Our target is cytochrome b-c1 complex subunit 7 from spider mites (Tetranychidae): MRLFRTLLYKVTAEDTSKATLGRLMFKLNEYCKFGLYHDDVYPDEEHEAVTREAVRRLPSEIYHARNFRHIQAMQLDIQKEYLPENQWTSYEDDLKNGRYLQPYIKEVTAELKEREDWEKNHMK

We start from this antibody Fv: VH: EVQLVESGGGLVQPGGSLRLSCAASGFTFLFRSMTWVRQAPGKGLEWVSYIRNFIAGTYYADSVKGRFTISRDNSKNTLYLQMNSLRAEDTAVYYCARSRAWSPSSRPSVWGQGTLVTVSS VL: DIQMTQSPSSLSASVGDRVTITCQASQDIGGSLNWYQQKPGKAPKLLIYDADTLRTGVPSRFSGSGSGTDFTFTISSLQPEDIATYYCQQSGIFDWTFGQGTKVEIK

In silico complex, binder last:
Amino acid sequence: MRLFRTLLYKVTAEDTSKATLGRLMFKLNEYCKFGLYHDDVYPDEEHEAVTREAVRRLPSEIYHARNFRHIQAMQLDIQKEYLPENQWTSYEDDLKNGRYLQPYIKEVTAELKEREDWEKNHMK
Amino acid sequence: EVQLVESGGGLVQPGGSLRLSCAASGFTFLFRSMTWVRQAPGKGLEWVSYIRNFIAGTYYADSVKGRFTISRDNSKNTLYLQMNSLRAEDTAVYYCARSRAWSPSSRPSVWGQGTLVTVSS
Amino acid sequence: DIQMTQSPSSLSASVGDRVTITCQASQDIGGSLNWYQQKPGKAPKLLIYDADTLRTGVPSRFSGSGSGTDFTFTISSLQPEDIATYYCQQSGIFDWTFGQGTKVEIK
Repeated sequence: MRLFRTLLYKVTAEDTSKATLGRLMFKLNEYCKFGLYHDDVYPDEEHEAVTREAVRRLPSEIYHARNFRHIQAMQLDIQKEYLPENQWTSYEDDLKNGRYLQPYIKEVTAELKEREDWEKNHMK
Repeated sequence: EVQLVESGGGLVQPGGSLRLSCAASGFTFLFRSMTWVRQAPGKGLEWVSYIRNFIAGTYYADSVKGRFTISRDNSKNTLYLQMNSLRAEDTAVYYCARSRAWSPSSRPSVWGQGTLVTVSS
Repeated sequence: DIQMTQSPSSLSASVGDRVTITCQASQDIGGSLNWYQQKPGKAPKLLIYDADTLRTGVPSRFSGSGSGTDFTFTISSLQPEDIATYYCQQSGIFDWTFGQGTKVEIK
């Protein structure tokens, strides 16, 4: 993907540039075309155990909705199709609702760090 | 608990073909880009091929382009490398590796144990 | 095509020594540089990603720094289990090239 870096465009003031880049990055990632949220795909890089525990802690409604979105994405992959455009996740919806795992990831991460700190201080 | 297990390596004659498989478990395979990297005996690491999650984006090193085909079956959590027109210089341990979730670039983070391919008369 | 050049090609050091490996990219790659450890007969292991981010579970004696074209990998106090070949790899521009490797041995 040699063109990824060249698609970045420096527009104007920092705040405007940041919002424009965020929207561009959202479109480039394409997960919206499968009806997915950010945290369906990128909940936490390289921390599978943390992500699994965070998902386990989700409220029932959020958990089942997440599972539906994953199943739909798998079906779309088999069909090699996107959703109809009117069903794509909007950037605004993803910003508002797409980070649903982050509070739980933060909670689990803090608990693991506290356990590690305790073990270092009380080993032996 | 994240595991990648390569298979399908072996001895093959020049001009022959071989298909490598990589079985994945312990993560959501559908959301991960996948990579093949090889290492000739006593040599360094060489990127071979890359496949994106979902959308069929495939990328090849110039040394294998036209001869190797990367593919995936997301229903079986399996990555493949079809190797045709094999040459002696393709002799290497072939690793499959998992890249970042939904990334246009290859950053191998979790690696399999490798499978040896020997191309010799 | 980006060439990644590591220095030195090999080194010997004593247990407890500070070890430094450098990696130069032929073009600006921002912070998109990763460091791998490969022990003999084993698969490579990702230690550091995005130039300076230590992967979870990797000992704190490992560190990385740099941006643009010049990157540094450091082992603050070399341990016997750190005998390995270390590779840098850029992930910013296709073809995601590896450096040639640096072999680290205990004296």

The site is largely helical. The target's Phe34, Leu36, Val41, Tyr42 and Met74 offer hydrophobic surface, while Glu45, Glu46, Glu48 and Asp77 supply negative charge. Every structure and outcome here is computed, with no binding measurement behind it.

Numbering is sequential along each chain. Antibody residues are marked heavy or light, and the others belong to the target. Each mutant is built on, and compared with, the best design so far, our template.

## Mutant 1

We begin with light Tyr49Phe/Arg55Glu. The tyrosine rests against target Glu46, and the arginine forms a salt bridge with it. Predicted affinity is far lower, and no reliable pose emerges. Putting a carboxylate beside Glu46 probably turns attraction into repulsion, though the lost hydroxyl may matter too.

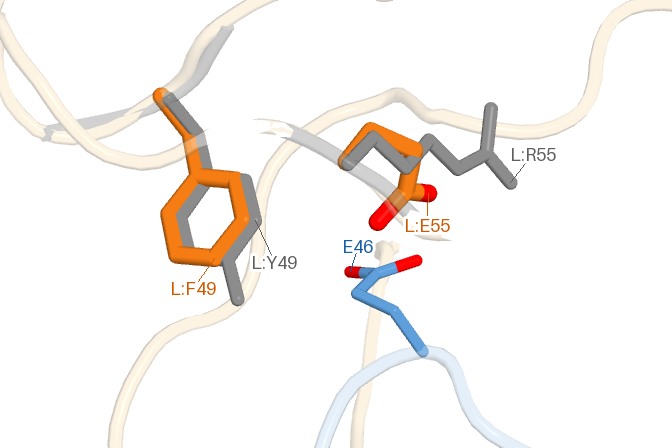
Light Tyr49Phe/Arg55Glu overlaid on the template pose near Glu46, with old side chains gray, new ones orange and target residues blue. Only one of the repeated predictions is pictured each time, with dashes for its possible hydrogen bonds; the discussion ignores those that don't recur across predictions.

## Mutant 2

Next comes heavy Leu30Asp with light Thr56Leu. The leucine lies against Ala73, Met74 and Asp77, and the threonine hydrogen-bonds to His47. Again predicted affinity is much lower, with no dependable pose. Either replacement could be responsible: one brings negative charge toward Asp77, and the other removes a hydrogen-bonding group.

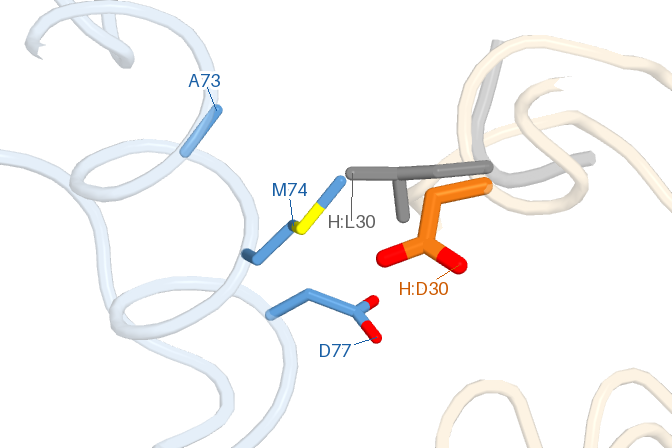
Heavy Leu30Asp overlaid on the template pose beside Ala73, Met74 and Asp77.

## Mutant 3

Heavy Ser103Tyr replaces a CDR-H3 serine that has no consistent target contact. Predicted affinity is higher, and this becomes our template. In a shifted pose, the tyrosine packs against Leu8 and Met25, while its backbone hydrogen-bonds to Asn29 and Tyr42. The larger side chain seems to reach hydrophobic surface that serine leaves unused.

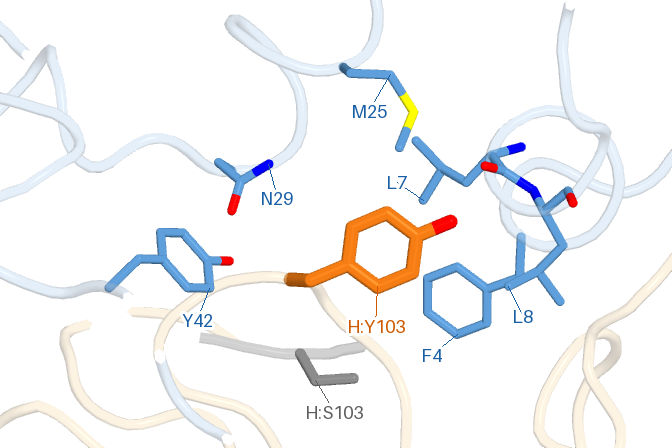
Heavy Ser103Tyr among Phe4, Leu7, Leu8, Met25, Asn29 and Tyr42.

## Mutant 4

Now we pair heavy Arg32His with light Gly31Tyr. The arginine lies against Asp44 and hydrogen-bonds to its backbone; the glycine has no regular partner. This mutant has far lower predicted affinity. The pose moves, the histidine only grazes Pro43, and the tyrosine finds no lasting contact. Histidine may be too short and too weakly charged for this acidic loop, but its effect is not isolated.

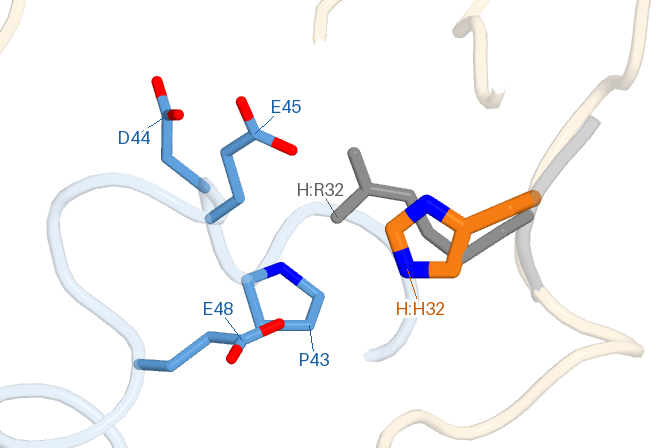
Heavy Arg32His near Pro43, Asp44, Glu45 and Glu48.

## Mutant 5

Heavy Phe54Ser removes a CDR-H2 ring that sits against Phe34, Ala73 and Asp77. The result is lower predicted affinity. Serine hydrogen-bonds to Asp77 but loses the other two partners, so new polar contacts apparently do not repay the lost hydrophobic packing.

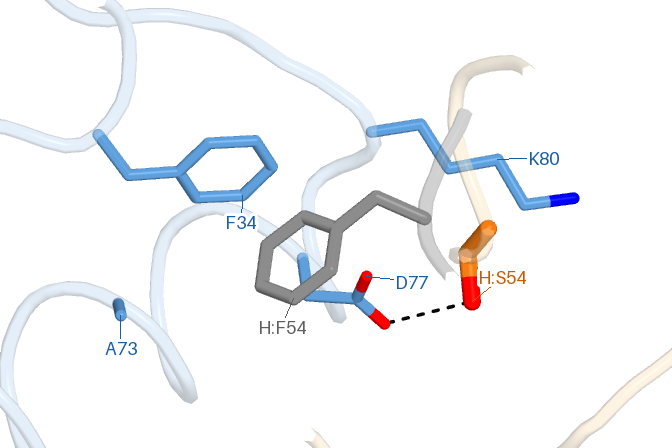
Heavy Phe54Ser with Phe34, Ala73, Asp77 and Lys80.

## Mutant 6

In CDR-L3, light Gly92His replaces a glycine that just brushes Arg5 and Leu8. Predicted affinity comes out lower. The histidine only skims Tyr9, and as the pose shifts, heavy Arg32 leaves Asp44. The local contacts offer no clear explanation.

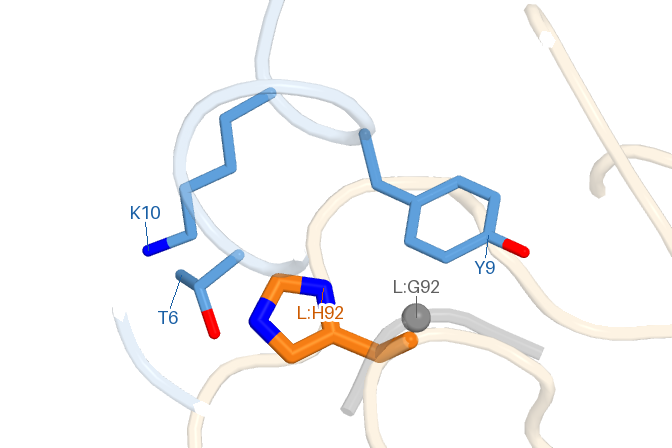
Light Gly92His near Thr6, Tyr9 and Lys10, with the old binder overlaid on the new pose.

## Mutant 7

Heavy Arg32Lys/Phe54Leu makes two conservative replacements, at the arginine contacting Asp44 and the ring contacting Phe34, Ala73 and Asp77. Together they give lower predicted affinity. In an altered pose, lysine scarcely reaches Val41 and Glu45, while leucine keeps Phe34 and Asp77 but loses Ala73. Leucine may cover this surface less well than a ring, though the lysine could share the cost.

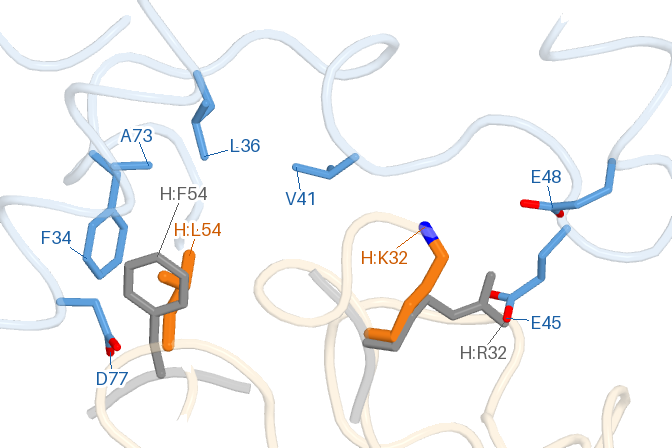
Heavy Arg32Lys/Phe54Leu with Phe34, Leu36, Val41, Glu45, Glu48, Ala73 and Asp77.

## Mutant 8

Consider heavy Ile55Arg/Trp102Tyr. The isoleucine touches Lys80, Glu81 and Tyr82; the tryptophan lies among Asn29, Glu30, Tyr31, Phe34, Leu36 and Val41. Predicted affinity is higher, and we carry both forward.

The arginine forms a salt bridge with Asp77 and hydrogen-bonds to the Glu81 backbone. The tyrosine settles against Met25, His38 and Tyr42, hydrogen-bonding to His38. As the pose shifts, heavy Phe54 takes over Tyr31 and Leu36. Both replacements plausibly improve the polar fit.

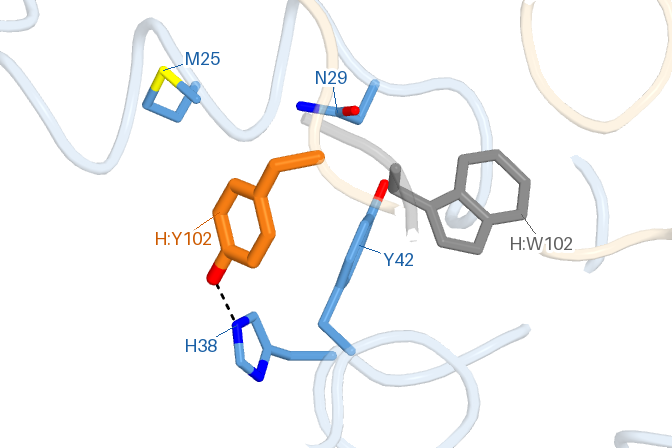
Heavy Trp102Tyr with Met25, Asn29, His38 and Tyr42, with the old binder overlaid on the new pose.

## Mutant 9

Here we combine heavy Ser99Glu/Arg107Gln with light Ser32Arg. Heavy Arg107 makes salt bridges to Glu45 and Glu46, heavy Ser99 has no stable contact, and light Ser32 grazes Thr12. Predicted affinity is about the same, so the template stays. The new residues hardly engage the target, but heavy Arg100 gains a salt bridge to Glu46, perhaps covering for the missing arginine.

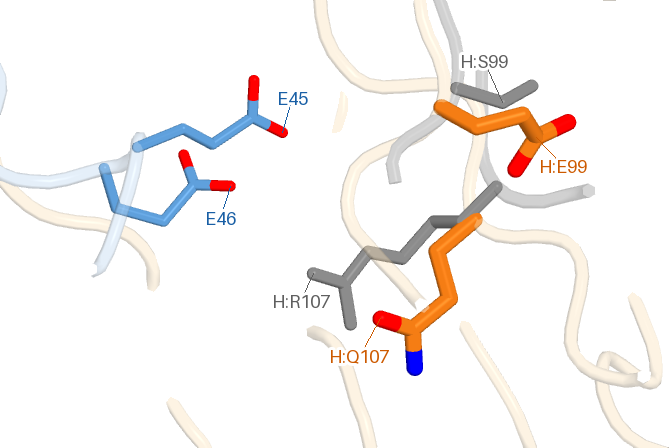
Heavy Ser99Glu/Arg107Gln near Glu45 and Glu46.

## Mutant 10

Light Gly31Asp/Ser32Tyr changes two CDR-L1 residues whose only contact is the serine's faint one with Thr12. We see essentially unchanged predicted affinity and keep the template. Neither new side chain holds on to the target, which fits positions at the margin of the interface.

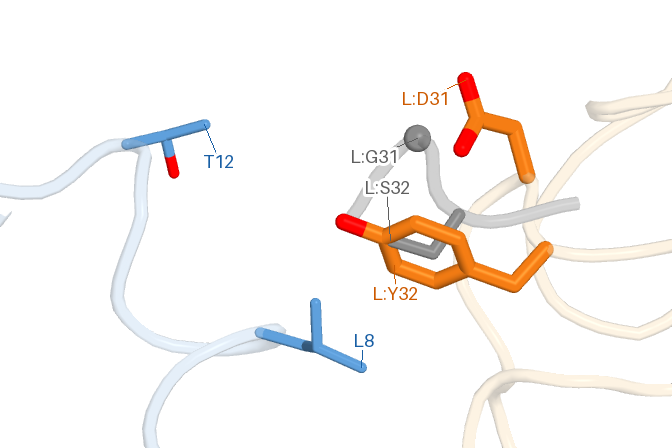
Light Gly31Asp/Ser32Tyr near Leu8 and Thr12.

## Mutant 11

Now take heavy Arg32Lys/Arg55Asn/Ala101Ser. The first arginine pairs with Glu45, the second contacts Asp77, Lys80 and Glu81, and the alanine rests on Tyr42. Predicted affinity holds roughly level, and the template stands. Both salt bridges disappear, while the serine keeps Tyr42 and adds a backbone hydrogen bond to Glu45. Either those bridges are dispensable or gains elsewhere offset them.

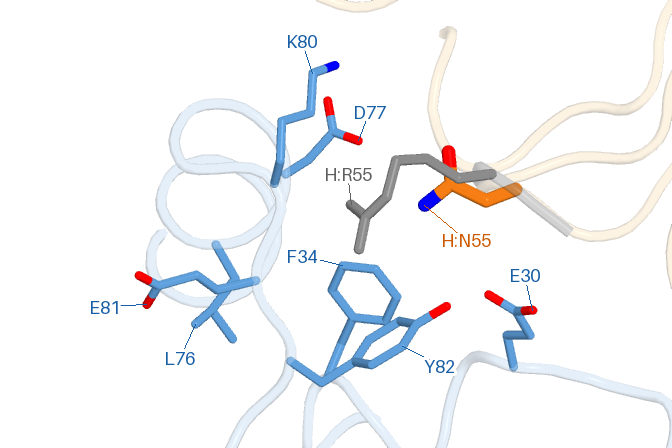
Heavy Arg55Asn with Glu30, Phe34, Leu76, Asp77, Lys80, Glu81 and Tyr82.

## Mutant 12

Heavy Thr28Ile/Tyr103Leu comes with light Gly30Ser. The threonine grazes Met74, the tyrosine now packs against Phe4 with a backbone hydrogen bond to Asn29, and the glycine brushes Tyr9 and Ala13. Higher predicted affinity makes this the new template.

Isoleucine packs onto Met74, a natural hydrophobic partner, while leucine only skims Met25 and serine makes no steady contact. The pose shifts, and heavy Phe54 gains Val41. Better packing may explain the gain, but we cannot credit any one replacement.

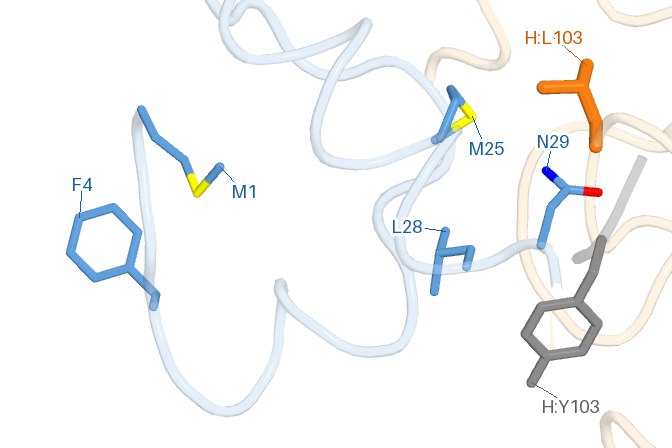
Heavy Tyr103Leu with Met1, Phe4, Met25, Leu28 and Asn29.

## Mutant 13

Heavy Phe31Arg/Phe54Leu replaces two rings. The first contacts Leu36, Val41 and His70; the second, Tyr31, Phe34, Leu36 and Val41. Predicted affinity is drastically lower, and no trustworthy pose remains. The pair probably dismantles a shared hydrophobic core, putting charge where a ring was buried.

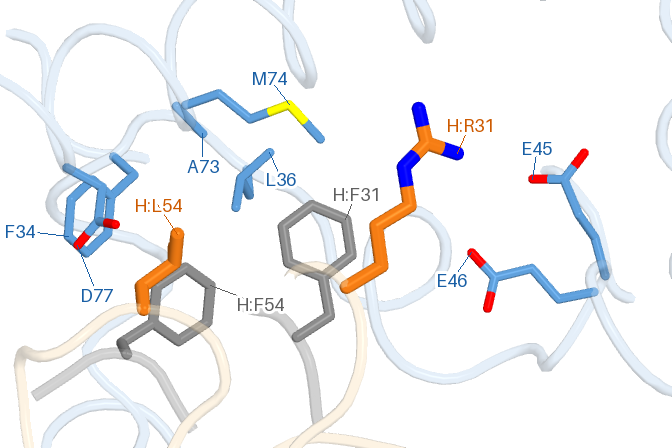
Heavy Phe31Arg/Phe54Leu with Phe34, Leu36, Glu45, Glu46, Ala73, Met74 and Asp77.

## Mutant 14

With heavy Arg32Tyr/Pro104Ala, we replace an arginine now only loosely near Glu45 and Glu48, and a proline resting on Leu28. The pair has lower predicted affinity. Tyrosine just reaches Glu48, alanine grazes Leu8, and the shifted pose loses backbone hydrogen bonds from heavy Ala101 and Tyr102. Removing proline may loosen CDR-H3, and removing positive charge may also hurt.

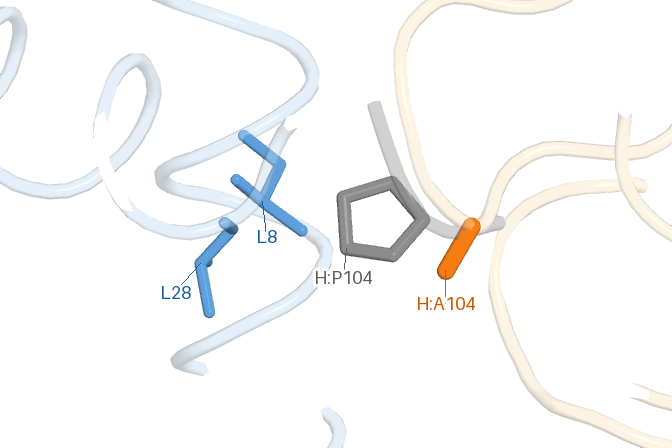
Heavy Pro104Ala near Leu8 and Leu28.

## Mutant 15

Next is heavy Asn53Arg/Tyr102Trp. The asparagine hydrogen-bonds to Tyr42; the tyrosine packs against Met25, His38 and Tyr42, with backbone hydrogen bonds to Asn29 and Glu45. Here predicted affinity is lower. In a changed pose, arginine adds contacts, including a salt bridge to Glu30, but tryptophan retains only Tyr42. Tyrosine seems the better fit, although neither comparison with tryptophan isolates it.

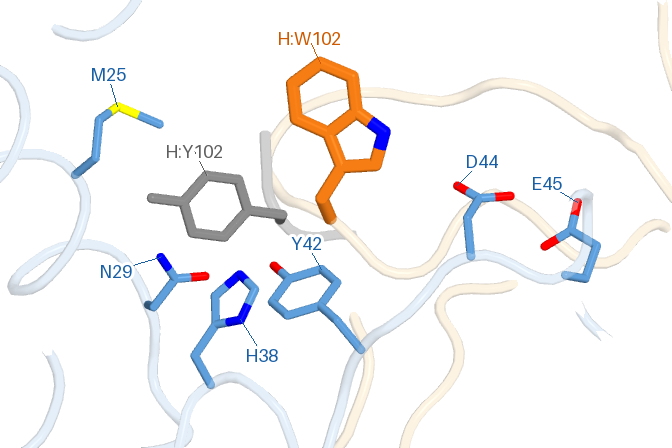
Heavy Tyr102Trp with Met25, Asn29, His38, Tyr42, Asp44 and Glu45.

## Mutant 16

Heavy Arg55Ile restores the starting residue in place of an arginine that pairs with Asp77, packs against Lys80 and Tyr82, and hydrogen-bonds to the Glu81 backbone. Predicted affinity is far lower. The pose shifts, leaving isoleucine against Glu30. Since asparagine is tolerated in mutant 11, this position may need polarity more than the salt bridge itself.

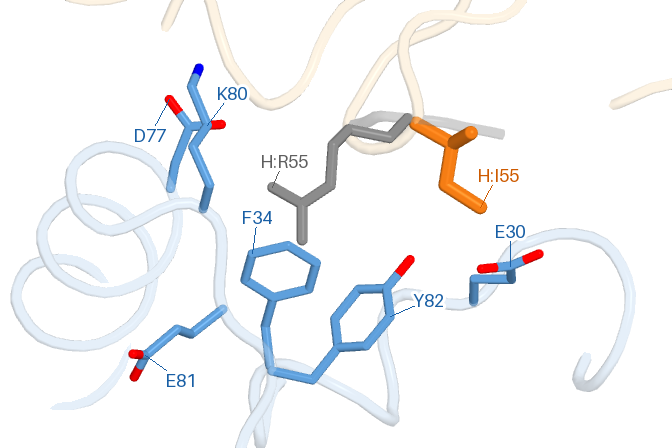
Heavy Arg55Ile with Glu30, Phe34, Asp77, Lys80, Glu81 and Tyr82.

## The resulting design

Mutant 12 is best overall, with a confidently modelled interface and far higher predicted affinity than the start. It carries heavy Thr28Ile/Ile55Arg/Trp102Tyr/Ser103Leu and light Gly30Ser: VH: EVQLVESGGGLVQPGGSLRLSCAASGFIFLFRSMTWVRQAPGKGLEWVSYIRNFRAGTYYADSVKGRFTISRDNSKNTLYLQMNSLRAEDTAVYYCARSRAYLPSSRPSVWGQGTLVTVSS VL: DIQMTQSPSSLSASVGDRVTITCQASQDISGSLNWYQQKPGKAPKLLIYDADTLRTGVPSRFSGSGSGTDFTFTISSLQPEDIATYYCQQSGIFDWTFGQGTKVEIK

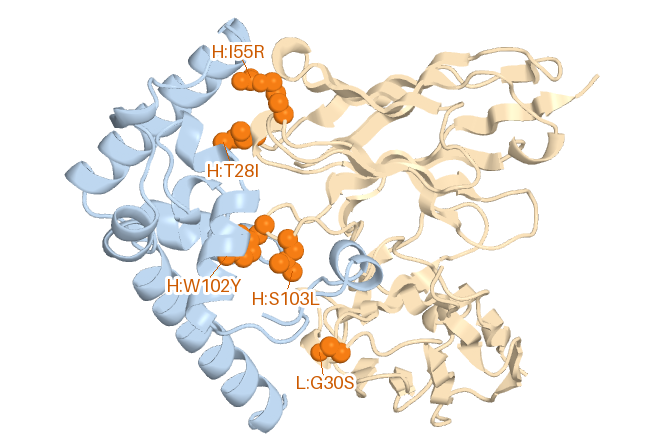
The final complex, with the target pale blue, the binder pale orange and side chains that differ from the start as orange spheres.

So what does this target want? The predictions favor a hydrophobic center, with phenylalanines at heavy 31 and 54 covering target Leu36 and Val41, and aliphatic residues at heavy 28 and 30 against Met74. In CDR-H3 they favor tyrosine at heavy 102 beside His38 and Tyr42, tyrosine or leucine at heavy 103, and proline at heavy 104, though much of this evidence comes from combined replacements.

Around that center, they favor polar or positive side chains facing the target's acids, notably arginine at heavy 55 by Asp77 and at light 55 by Glu46, with a positive residue retained at heavy 32. Light 31 and 32 appear to contribute little. The predictions argue against acidic residues facing Glu46 or Asp77, against shrinking or charging the central rings, and against isoleucine at heavy 55 in this pose. Extra hydrogen bonds or salt bridges are not expected to help when they come at the cost of packing.